# A minibinder's interface with a PilZ domain

The target was a PilZ domain-containing protein from Alphaproteobacteria.

Target sequence: MTDSGSDREIVPQALGGRKEARLVSVFTVRIVWVDMSYSCHGRLRDVSPGGARIVAEGGEKPRGDIHLLANLPGEAEPRRIDAKLRWQVGETLGVRFEPAITLELLHALAGLDGPPPN

Starting minibinder sequence: MTFEELLEAALAQVPPREHKRLRKIFASPEGNVRRVFEKSGYSSEEAEAQWLAFVRWMMREYVARRRAREKASQ

Predicted starting complex, target first:
């Protein structure tokens, strides 16, 4: 990834944004293709307001936009997070959230206890 | 409600020509679902509840988007 000559910018380490804090996560999600033709489970590796790395448990590679579904504690309906696939290496997907997620949702996905910072 | 009951209810809301696609959305080997959630520390009951919540969402959304496409083409 670091030596791709096709980049339009010369900031290769700024994948997904400049100074995004990435939190460790092991949260289980459902990855749903936007065209609703396939879905599979995934497990987060890390998460930030702007994106995530996800280990996909399915065999088919998404080709574009996806939804992530997350069952938060105490909520009967899954949260939907809209994302674009940015890269894939093996079973690991790098995605960008569009729009970025709230701090509340970020902390829930990272398993942090207590209220979010004000 | 079981997965099979939820699937039958959703199939009743879509034309037969779409049934193969609807079943594919939920294509996940039974052991794969259990394995994924057990790796994350869920009990079998919790894993089933998690899966059924996703199934309800996906079936509702599939039907809703299908209905919206039909209206847009009128």
């Amino acid at each position: 990834m670091t030596d791709s000559g096709s980049d339009r910018e010369i900031v290769p380490q700024a994948l997904g944004g400049r100074k995004e804090a990435r939190l460790v996560s092991v949260f289980t999600v459902r990855i749903v293709w936007v065209d609703m033709s396939y879905s599979c489970h995934g497990r987060l590796r890390d998460v930030s307001p702007g994106g995530a790395r996800i280990v996909a448990e399915g065999g088919e590679k998404p080709r574009g936009d996806i939804h992530l579904l997350a069952n938060l504690p105490g909520e009967a309906e899954p949260r939907r997070i809209d994302a674009k696939l940015r890269w894939q290496v093996g079973e690991t997907l790098g995605v960008r959230f569009e729009p970025a997620i709230t701090l509340e949702l970020l902390h829930a996905l990272a398993g942090l206890d207590g209220p979010p910072p004000n | 409600m079981t997965f099979e009951e939820l699937l039958e209810a959703a199939l009743a809301q879509v034309p037969p020509r779409e049934h193969k696609r609807l079943r594919k959305i939920f294509a996940s080997p039974e052991g794969n679902v259990r394995r994924v959630f057990e790796k994350s520390g869920y009990s079998s009951e919790e894993a089933e509840a998690q899966w059924l919540a996703f199934v309800r969402w996906m079936m509702r959304e599939y039907v809703a988007r299908r209905r919206a496409r039909e209206k847009a083409s009128q």

All structures and binding outcomes described here were predicted by computation, and none was measured in an assay.

## Helix 4 and its partners

The first variant combined the binder replacements Y42→S, in a loop, and E61→V, in helix 4, and was expected to reduce affinity sharply. Y42 had made no persistent contact, while E61 had rested against target M36. The variant could not be placed reliably on the target, leaving the cause unclear. The starting design remained the running best.

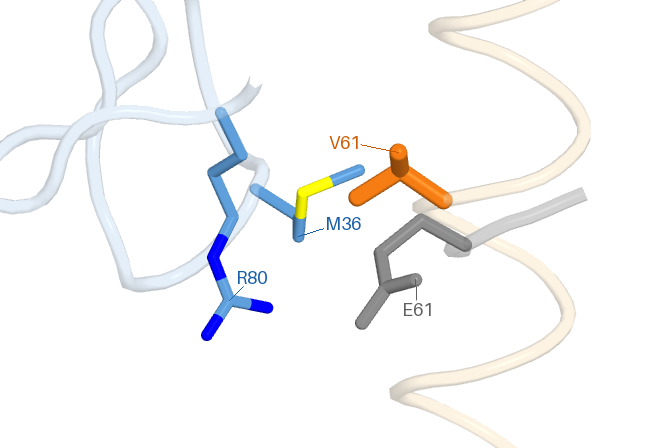
E61→V overlaid on the earlier pose near M36 and R80, with the old side chain gray, the new one orange and target residues blue. The close-ups each come from a single predicted structure, whose polar contacts are dashed; the text goes by what most predictions agree on, which may be fewer bonds.

F54→Y with M58→E, both in helix 4, was also expected to reduce affinity greatly. F54 had lain against target V29, R30, H41, L69, A70, N71 and P78, and M58 against R30 and V32. No dependable pose emerged. Burying a hydroxyl and a negative charge on this partly nonpolar surface may have been costly.

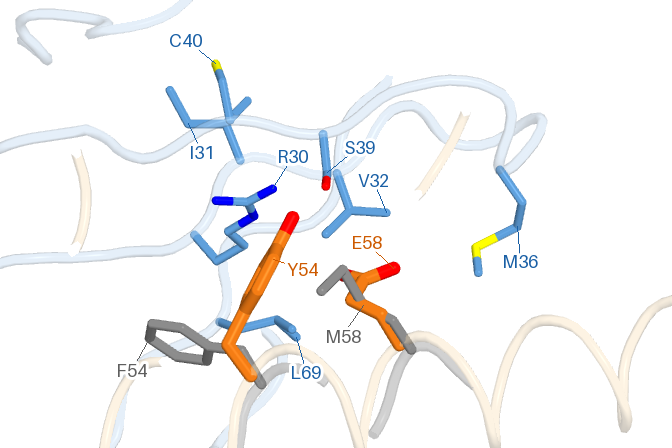
F54→Y and M58→E overlaid on the earlier pose near target R30, V32 and L69.

A large reduction in affinity was expected from W57→H and R65→K, in the same helix. W57 had covered target L69, P78 and R80. R65 had touched target M36 and H67 and hydrogen-bonded to H67 and the V34 backbone, despite the like charge of target R80 nearby. The variant's pose was uncertain, but a smaller ring and the loss of arginine's guanidinium group could both have weakened the fit.

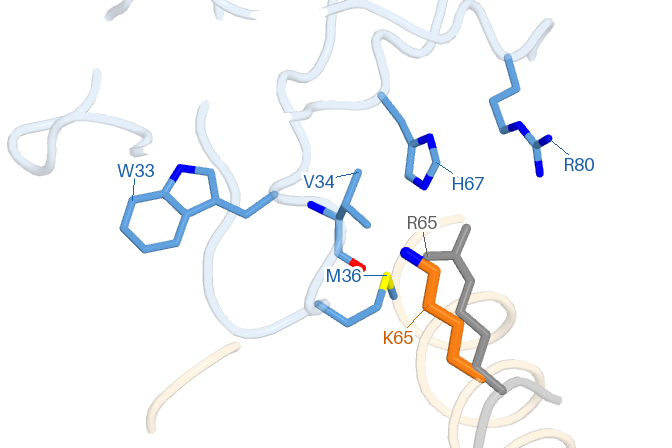
R65→K overlaid on the earlier pose near target V34, M36, H67 and R80.

Pairing W51→Q with R65→F, again in helix 4, was expected to reduce affinity substantially. W51 had leaned on target R30 and H41, whereas Q51 found no lasting partner. F65 lay against target D35 and M36, but its ring could not supply arginine's hydrogen bonds. Either loss might have mattered.

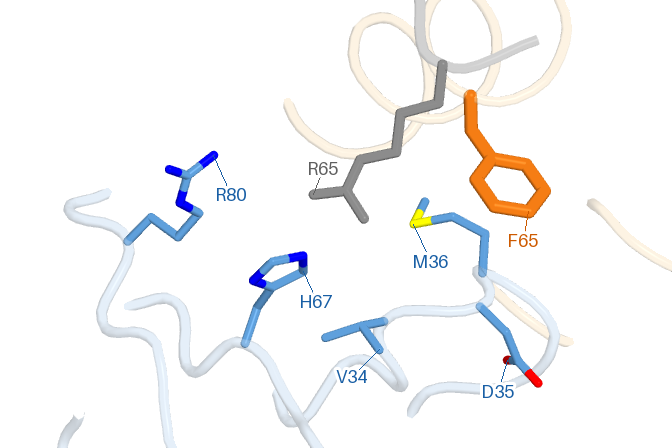
R65→F beside target V34, D35, M36 and H67.

## The binder's loops

E30→V, in a loop, and Y62→H, in helix 4, were together expected to reduce affinity. Neither residue at position 30 engaged the target steadily. Y62 had rested on target M36, which the smaller, more polar histidine only grazed. Binder K24 also lost its salt bridge to target E60, so the effect may have extended beyond the replaced sites.

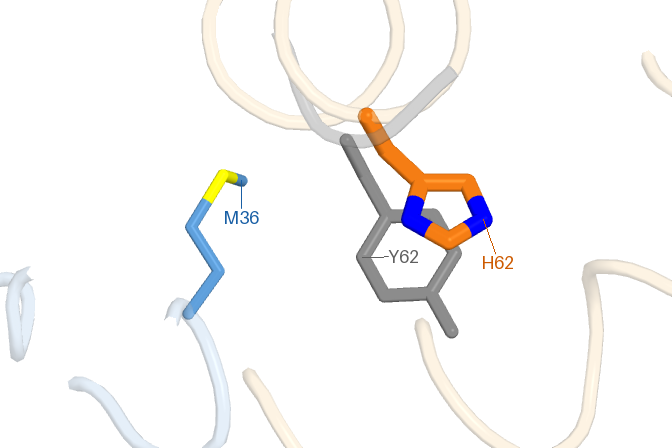
Y62→H beside target M36.

The loop replacements S28→Q and N32→D were expected to enhance affinity, and this variant became the running best. S28 had scarcely reached target R30, but the longer glutamine hydrogen-bonded to it and settled against target C40. Position 32 had no persistent contact before or after. Glutamine's reach offered the more visible explanation, although the two replacements were never tested apart.

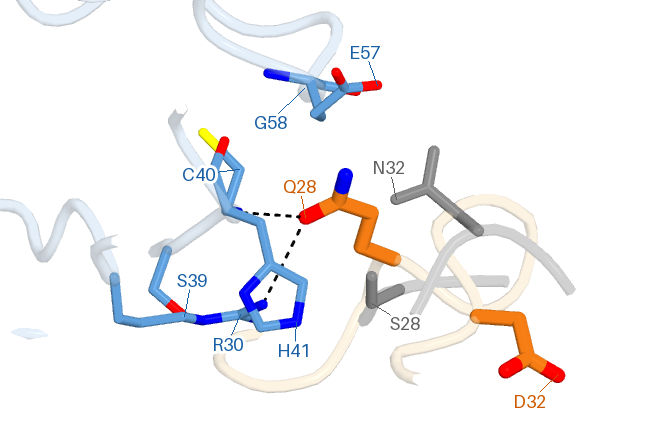
S28→Q and N32→D near target R30, C40, H41 and E57.

On that new background, Q28→M with E61→A in helix 4 was expected to reduce affinity severely. Methionine lacked the amide that had bonded to target R30, and alanine offered less surface to target M36 than glutamate had. With no trustworthy pose for the variant, these explanations remained tentative.

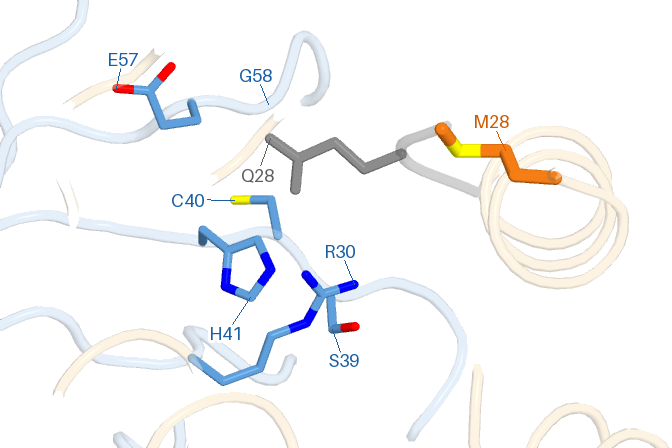
Q28→M overlaid on the earlier pose near target R30, C40 and H41.

Another loop pair, Q28→K and Y42→L, was expected to reduce affinity by a wide margin. K28 kept neither of glutamine's contacts with target R30 and C40, perhaps because the arginine repelled its positive charge. Position 42 had no stable partner in either form. Farther away, binder Q50 lost a hydrogen bond to target N71.

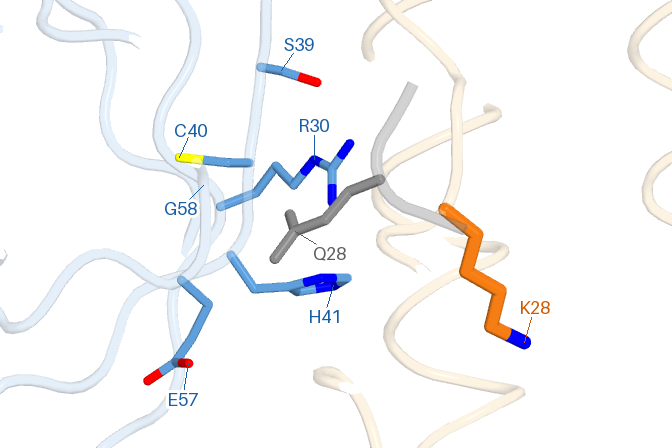
Q28→K near target R30, C40 and E57.

## Helices 2 to 4 across the target's strands

V36→N in helix 3 and W51→D in helix 4 were expected to reduce affinity. N36 touched target H41 and E57 just as valine had. D51 hydrogen-bonded to target H41 but gave up tryptophan's packing against that residue and R30, and binder Q28 slipped off target C40. One polar bond apparently did not make up for the lost surface.

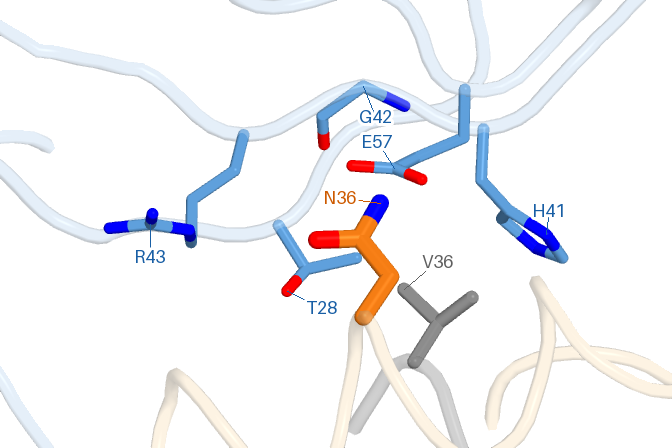
V36→N beside target H41, R43 and E57.

V36→Q and M58→I, in the same two helices, were expected to enhance affinity, making this variant the running best. Q36 preserved the packing on target H41 and E57 and added a hydrogen bond to the E57 backbone, which the shorter asparagine had not made. I58 traded methionine's contact with target R30 for L69 while keeping V32, a plausible match between branched hydrophobic side chains. Binder I25 also gained a backbone-to-backbone hydrogen bond with target S39, although W51 and F54 left target H41. Neither replacement could be credited alone.

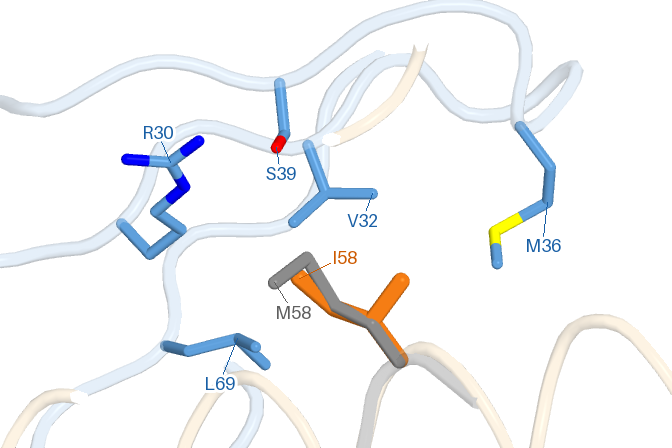
M58→I among target R30, V32 and L69.

With I25→M in helix 2 and R60→D in helix 4, affinity was expected to stay about the same, so the running best was retained. M25 extended isoleucine's packing from target M36 to S37 and Y38, and its backbone hydrogen bonds now involved target R30 as well as S39. D60 lost arginine's salt bridge to target E77, while binder Q36 and S40 gained bonds to target R43. Gains and losses may have cancelled.

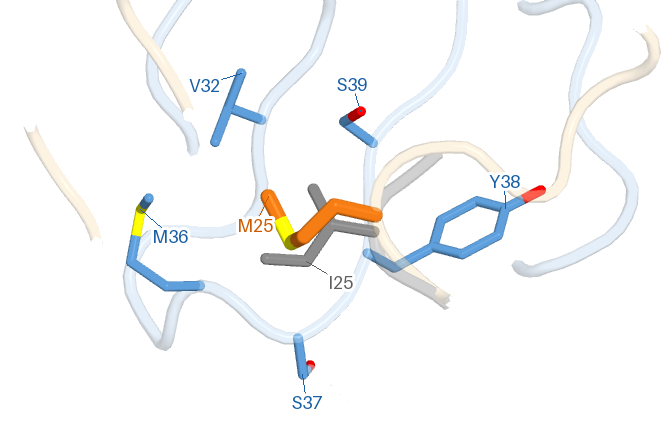
I25→M beside target M36, S37, Y38 and S39.

P29→I, in a loop, together with W57→S in helix 4, was expected to reduce affinity greatly. The binder adopted a different pose, in which I29 met target V32 and L69 where proline had made no regular contact. S57 merely brushed target R80, abandoning tryptophan's hold on L69 and P78. Removing the large ring, or proline's constraint on the loop, could have prompted the shift.

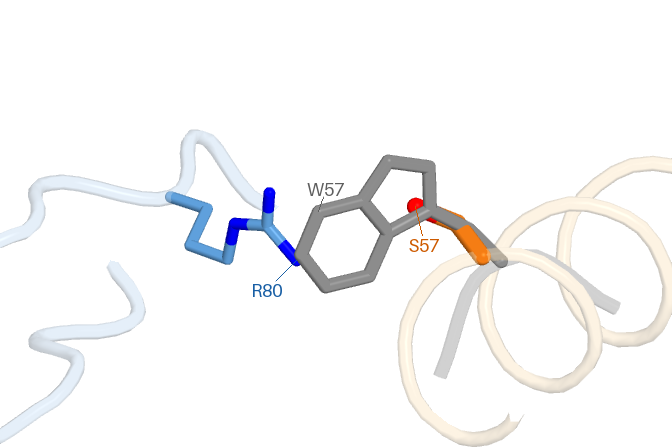
W57→S near target R80, with the earlier binder overlaid on the variant's pose.

Reduced affinity was expected for S40→A in helix 3 combined with I58→T in helix 4. Serine's faint contacts with target T28 and R43 disappeared. Threonine, branched like isoleucine but smaller and polar, only skimmed target V32, M36 and L69, suggesting that this patch needed more hydrophobic bulk.

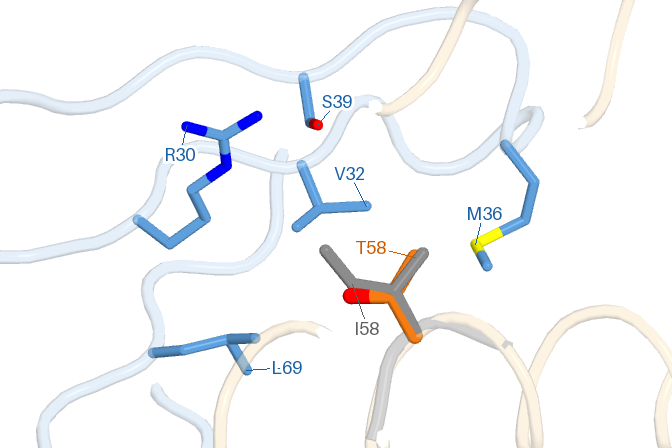
I58→T among target V32, M36 and L69.

## The patch at target T28 and H41

F26→Y in helix 2 and F37→L in helix 3 were expected to reduce affinity considerably. Position 26 stayed at the fringe of target R30. F37 had spanned target T28 and H41, but leucine reached only T28, and binder F54 lost target V29 and A70. A flat aromatic ring may suit the histidine better, although the added hydroxyl at 26 could also have contributed.

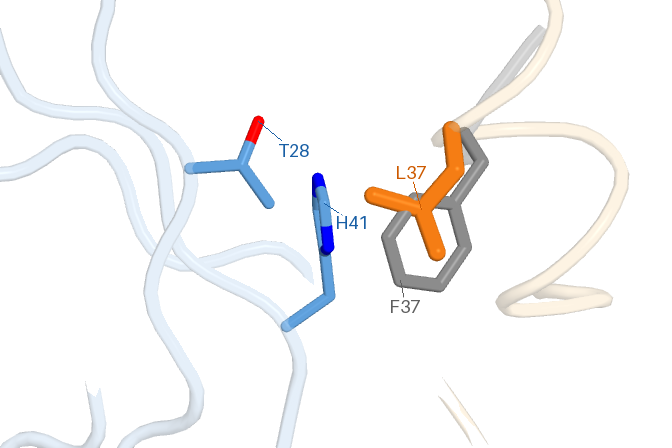
F37→L beside target T28 and H41.

For F37→E with Y62→L in helix 4, a large reduction in affinity was again expected. L62 still rested on target M36, but E37 held neither T28 nor H41. Binder K24 and I25 also lost, respectively, a salt bridge to target E60 and a backbone bond to target S39. The changed contacts pointed more toward position 37, without isolating it.

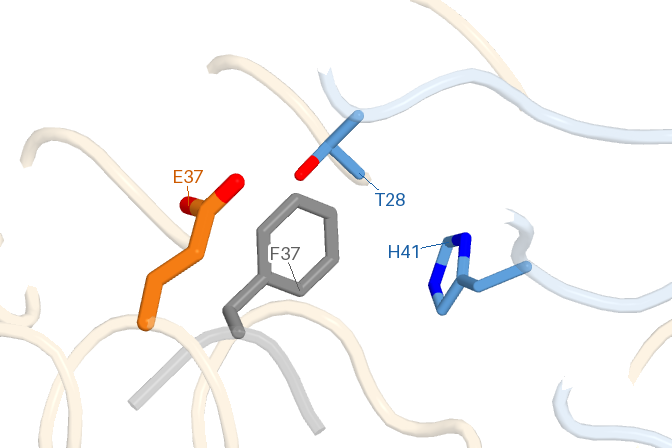
F37→E beside target T28 and H41.

## Helix 4 along the target's loops

The loop replacement P29→V, paired with R65→Q in helix 4, was expected to reduce affinity steeply. P29 had lacked a steady partner, whereas R65 had bonded to target V34 and H67. The variant's placement was unreliable, so a shorter reach at 65 and a more flexible loop were both only possibilities.

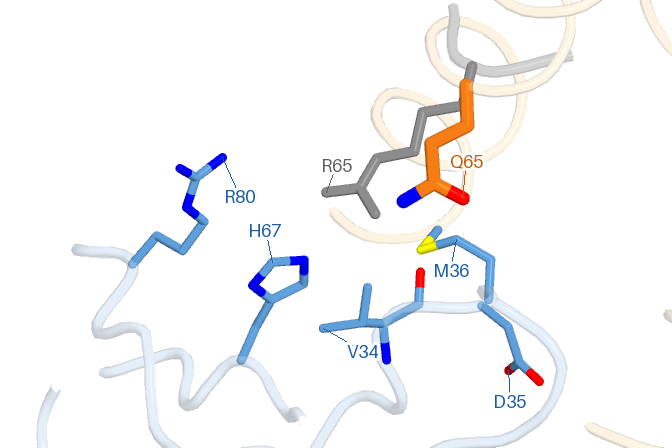
R65→Q overlaid on the earlier pose near target V34, M36 and H67.

S40→T in helix 3 and R65→F were expected to reduce affinity. T40 lost serine's light touch on target T28 and R43. F65 once more lay against target D35 and M36 without bonding to V34 or H67. Removing a positive charge near target R80 apparently did not offset what the pair gave up.

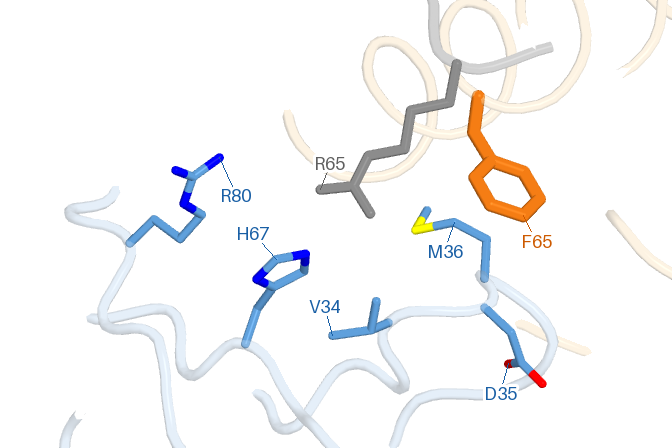
R65→F beside target D35, M36, H67 and R80.

Within helix 4, R60→Q and R65→K were expected to reduce affinity heavily. Q60 lost the salt bridge to target E77. K65 retained hydrogen bonds to target V34 and H67 and contact with M36, but no longer packed against H67. Since the same salt bridge had been lost earlier with little net effect, the contacts did not fully explain so large a predicted drop.

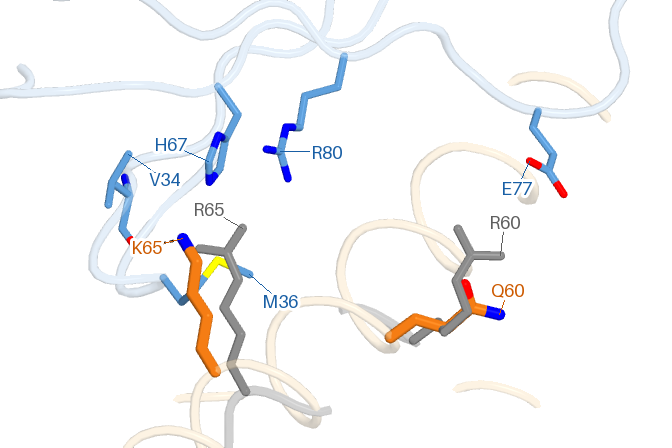
R60→Q and R65→K near target V34, H67, E77 and R80.

Combining F37→T in helix 3 with W57→L in helix 4 was expected to reduce affinity sharply. Threonine only grazed target T28 and H41, and leucine kept target L69 and P78 but fell short of R80. Binder Q50 also lost a hydrogen bond to target N71. Both smaller side chains probably covered too little of the surface left by the rings.

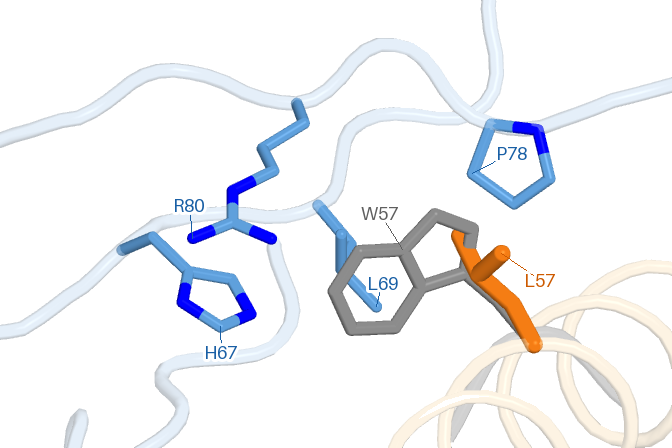
W57→L near target L69, P78 and R80.

## The interface as a whole

The best design overall was the tenth variant, carrying S28→Q, N32→D, V36→Q and M58→I. It was expected to enhance affinity greatly over the starting design, and its interface was predicted with confidence.

Final sequence: MTFEELLEAALAQVPPREHKRLRKIFAQPEGDVRRQFEKSGYSSEEAEAQWLAFVRWIMREYVARRRAREKASQ

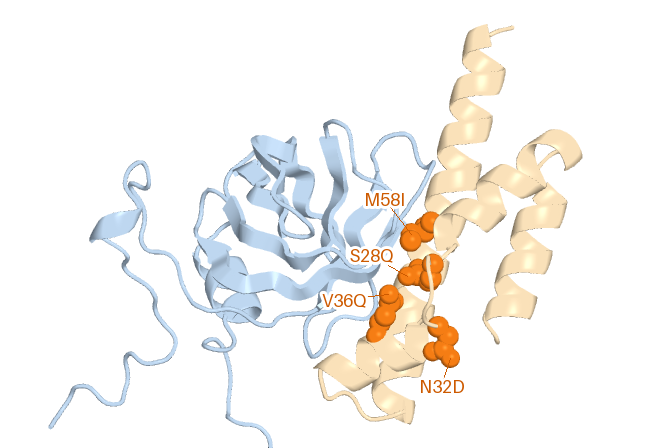
The final complex, with the target pale blue, the binder pale orange and side chains that differ from the start as orange spheres.

The predictions favored a core of large hydrophobic binder side chains: F54 across target V29, R30 and L69 to N71, W57 over target L69, P78 and R80, and F37 on target T28 and H41. They also favored I58 against target V32 and L69, W51 on target R30, and E61 and Y62 beside target M36.

Around that core, they favored long polar side chains able to reach hydrogen-bond partners. These were binder Q36 for the target E57 backbone, R65 for target V34 and H67, and Q28, whose bond to target R30 appeared on its introduction but was not among the final design's main contacts. Binder Q50 bonded to target N71 and the I25 backbone to target S39, while K24 and R60 formed salt bridges with target E60 and E77.

Because replacements always came in pairs, each preference remained an inference. Taken together, the predictions argued against shrinking the rings at binder positions 37, 51 and 57, putting polar or charged groups at 58, placing lysine at 28 near target R30, and giving up R65, even for lysine.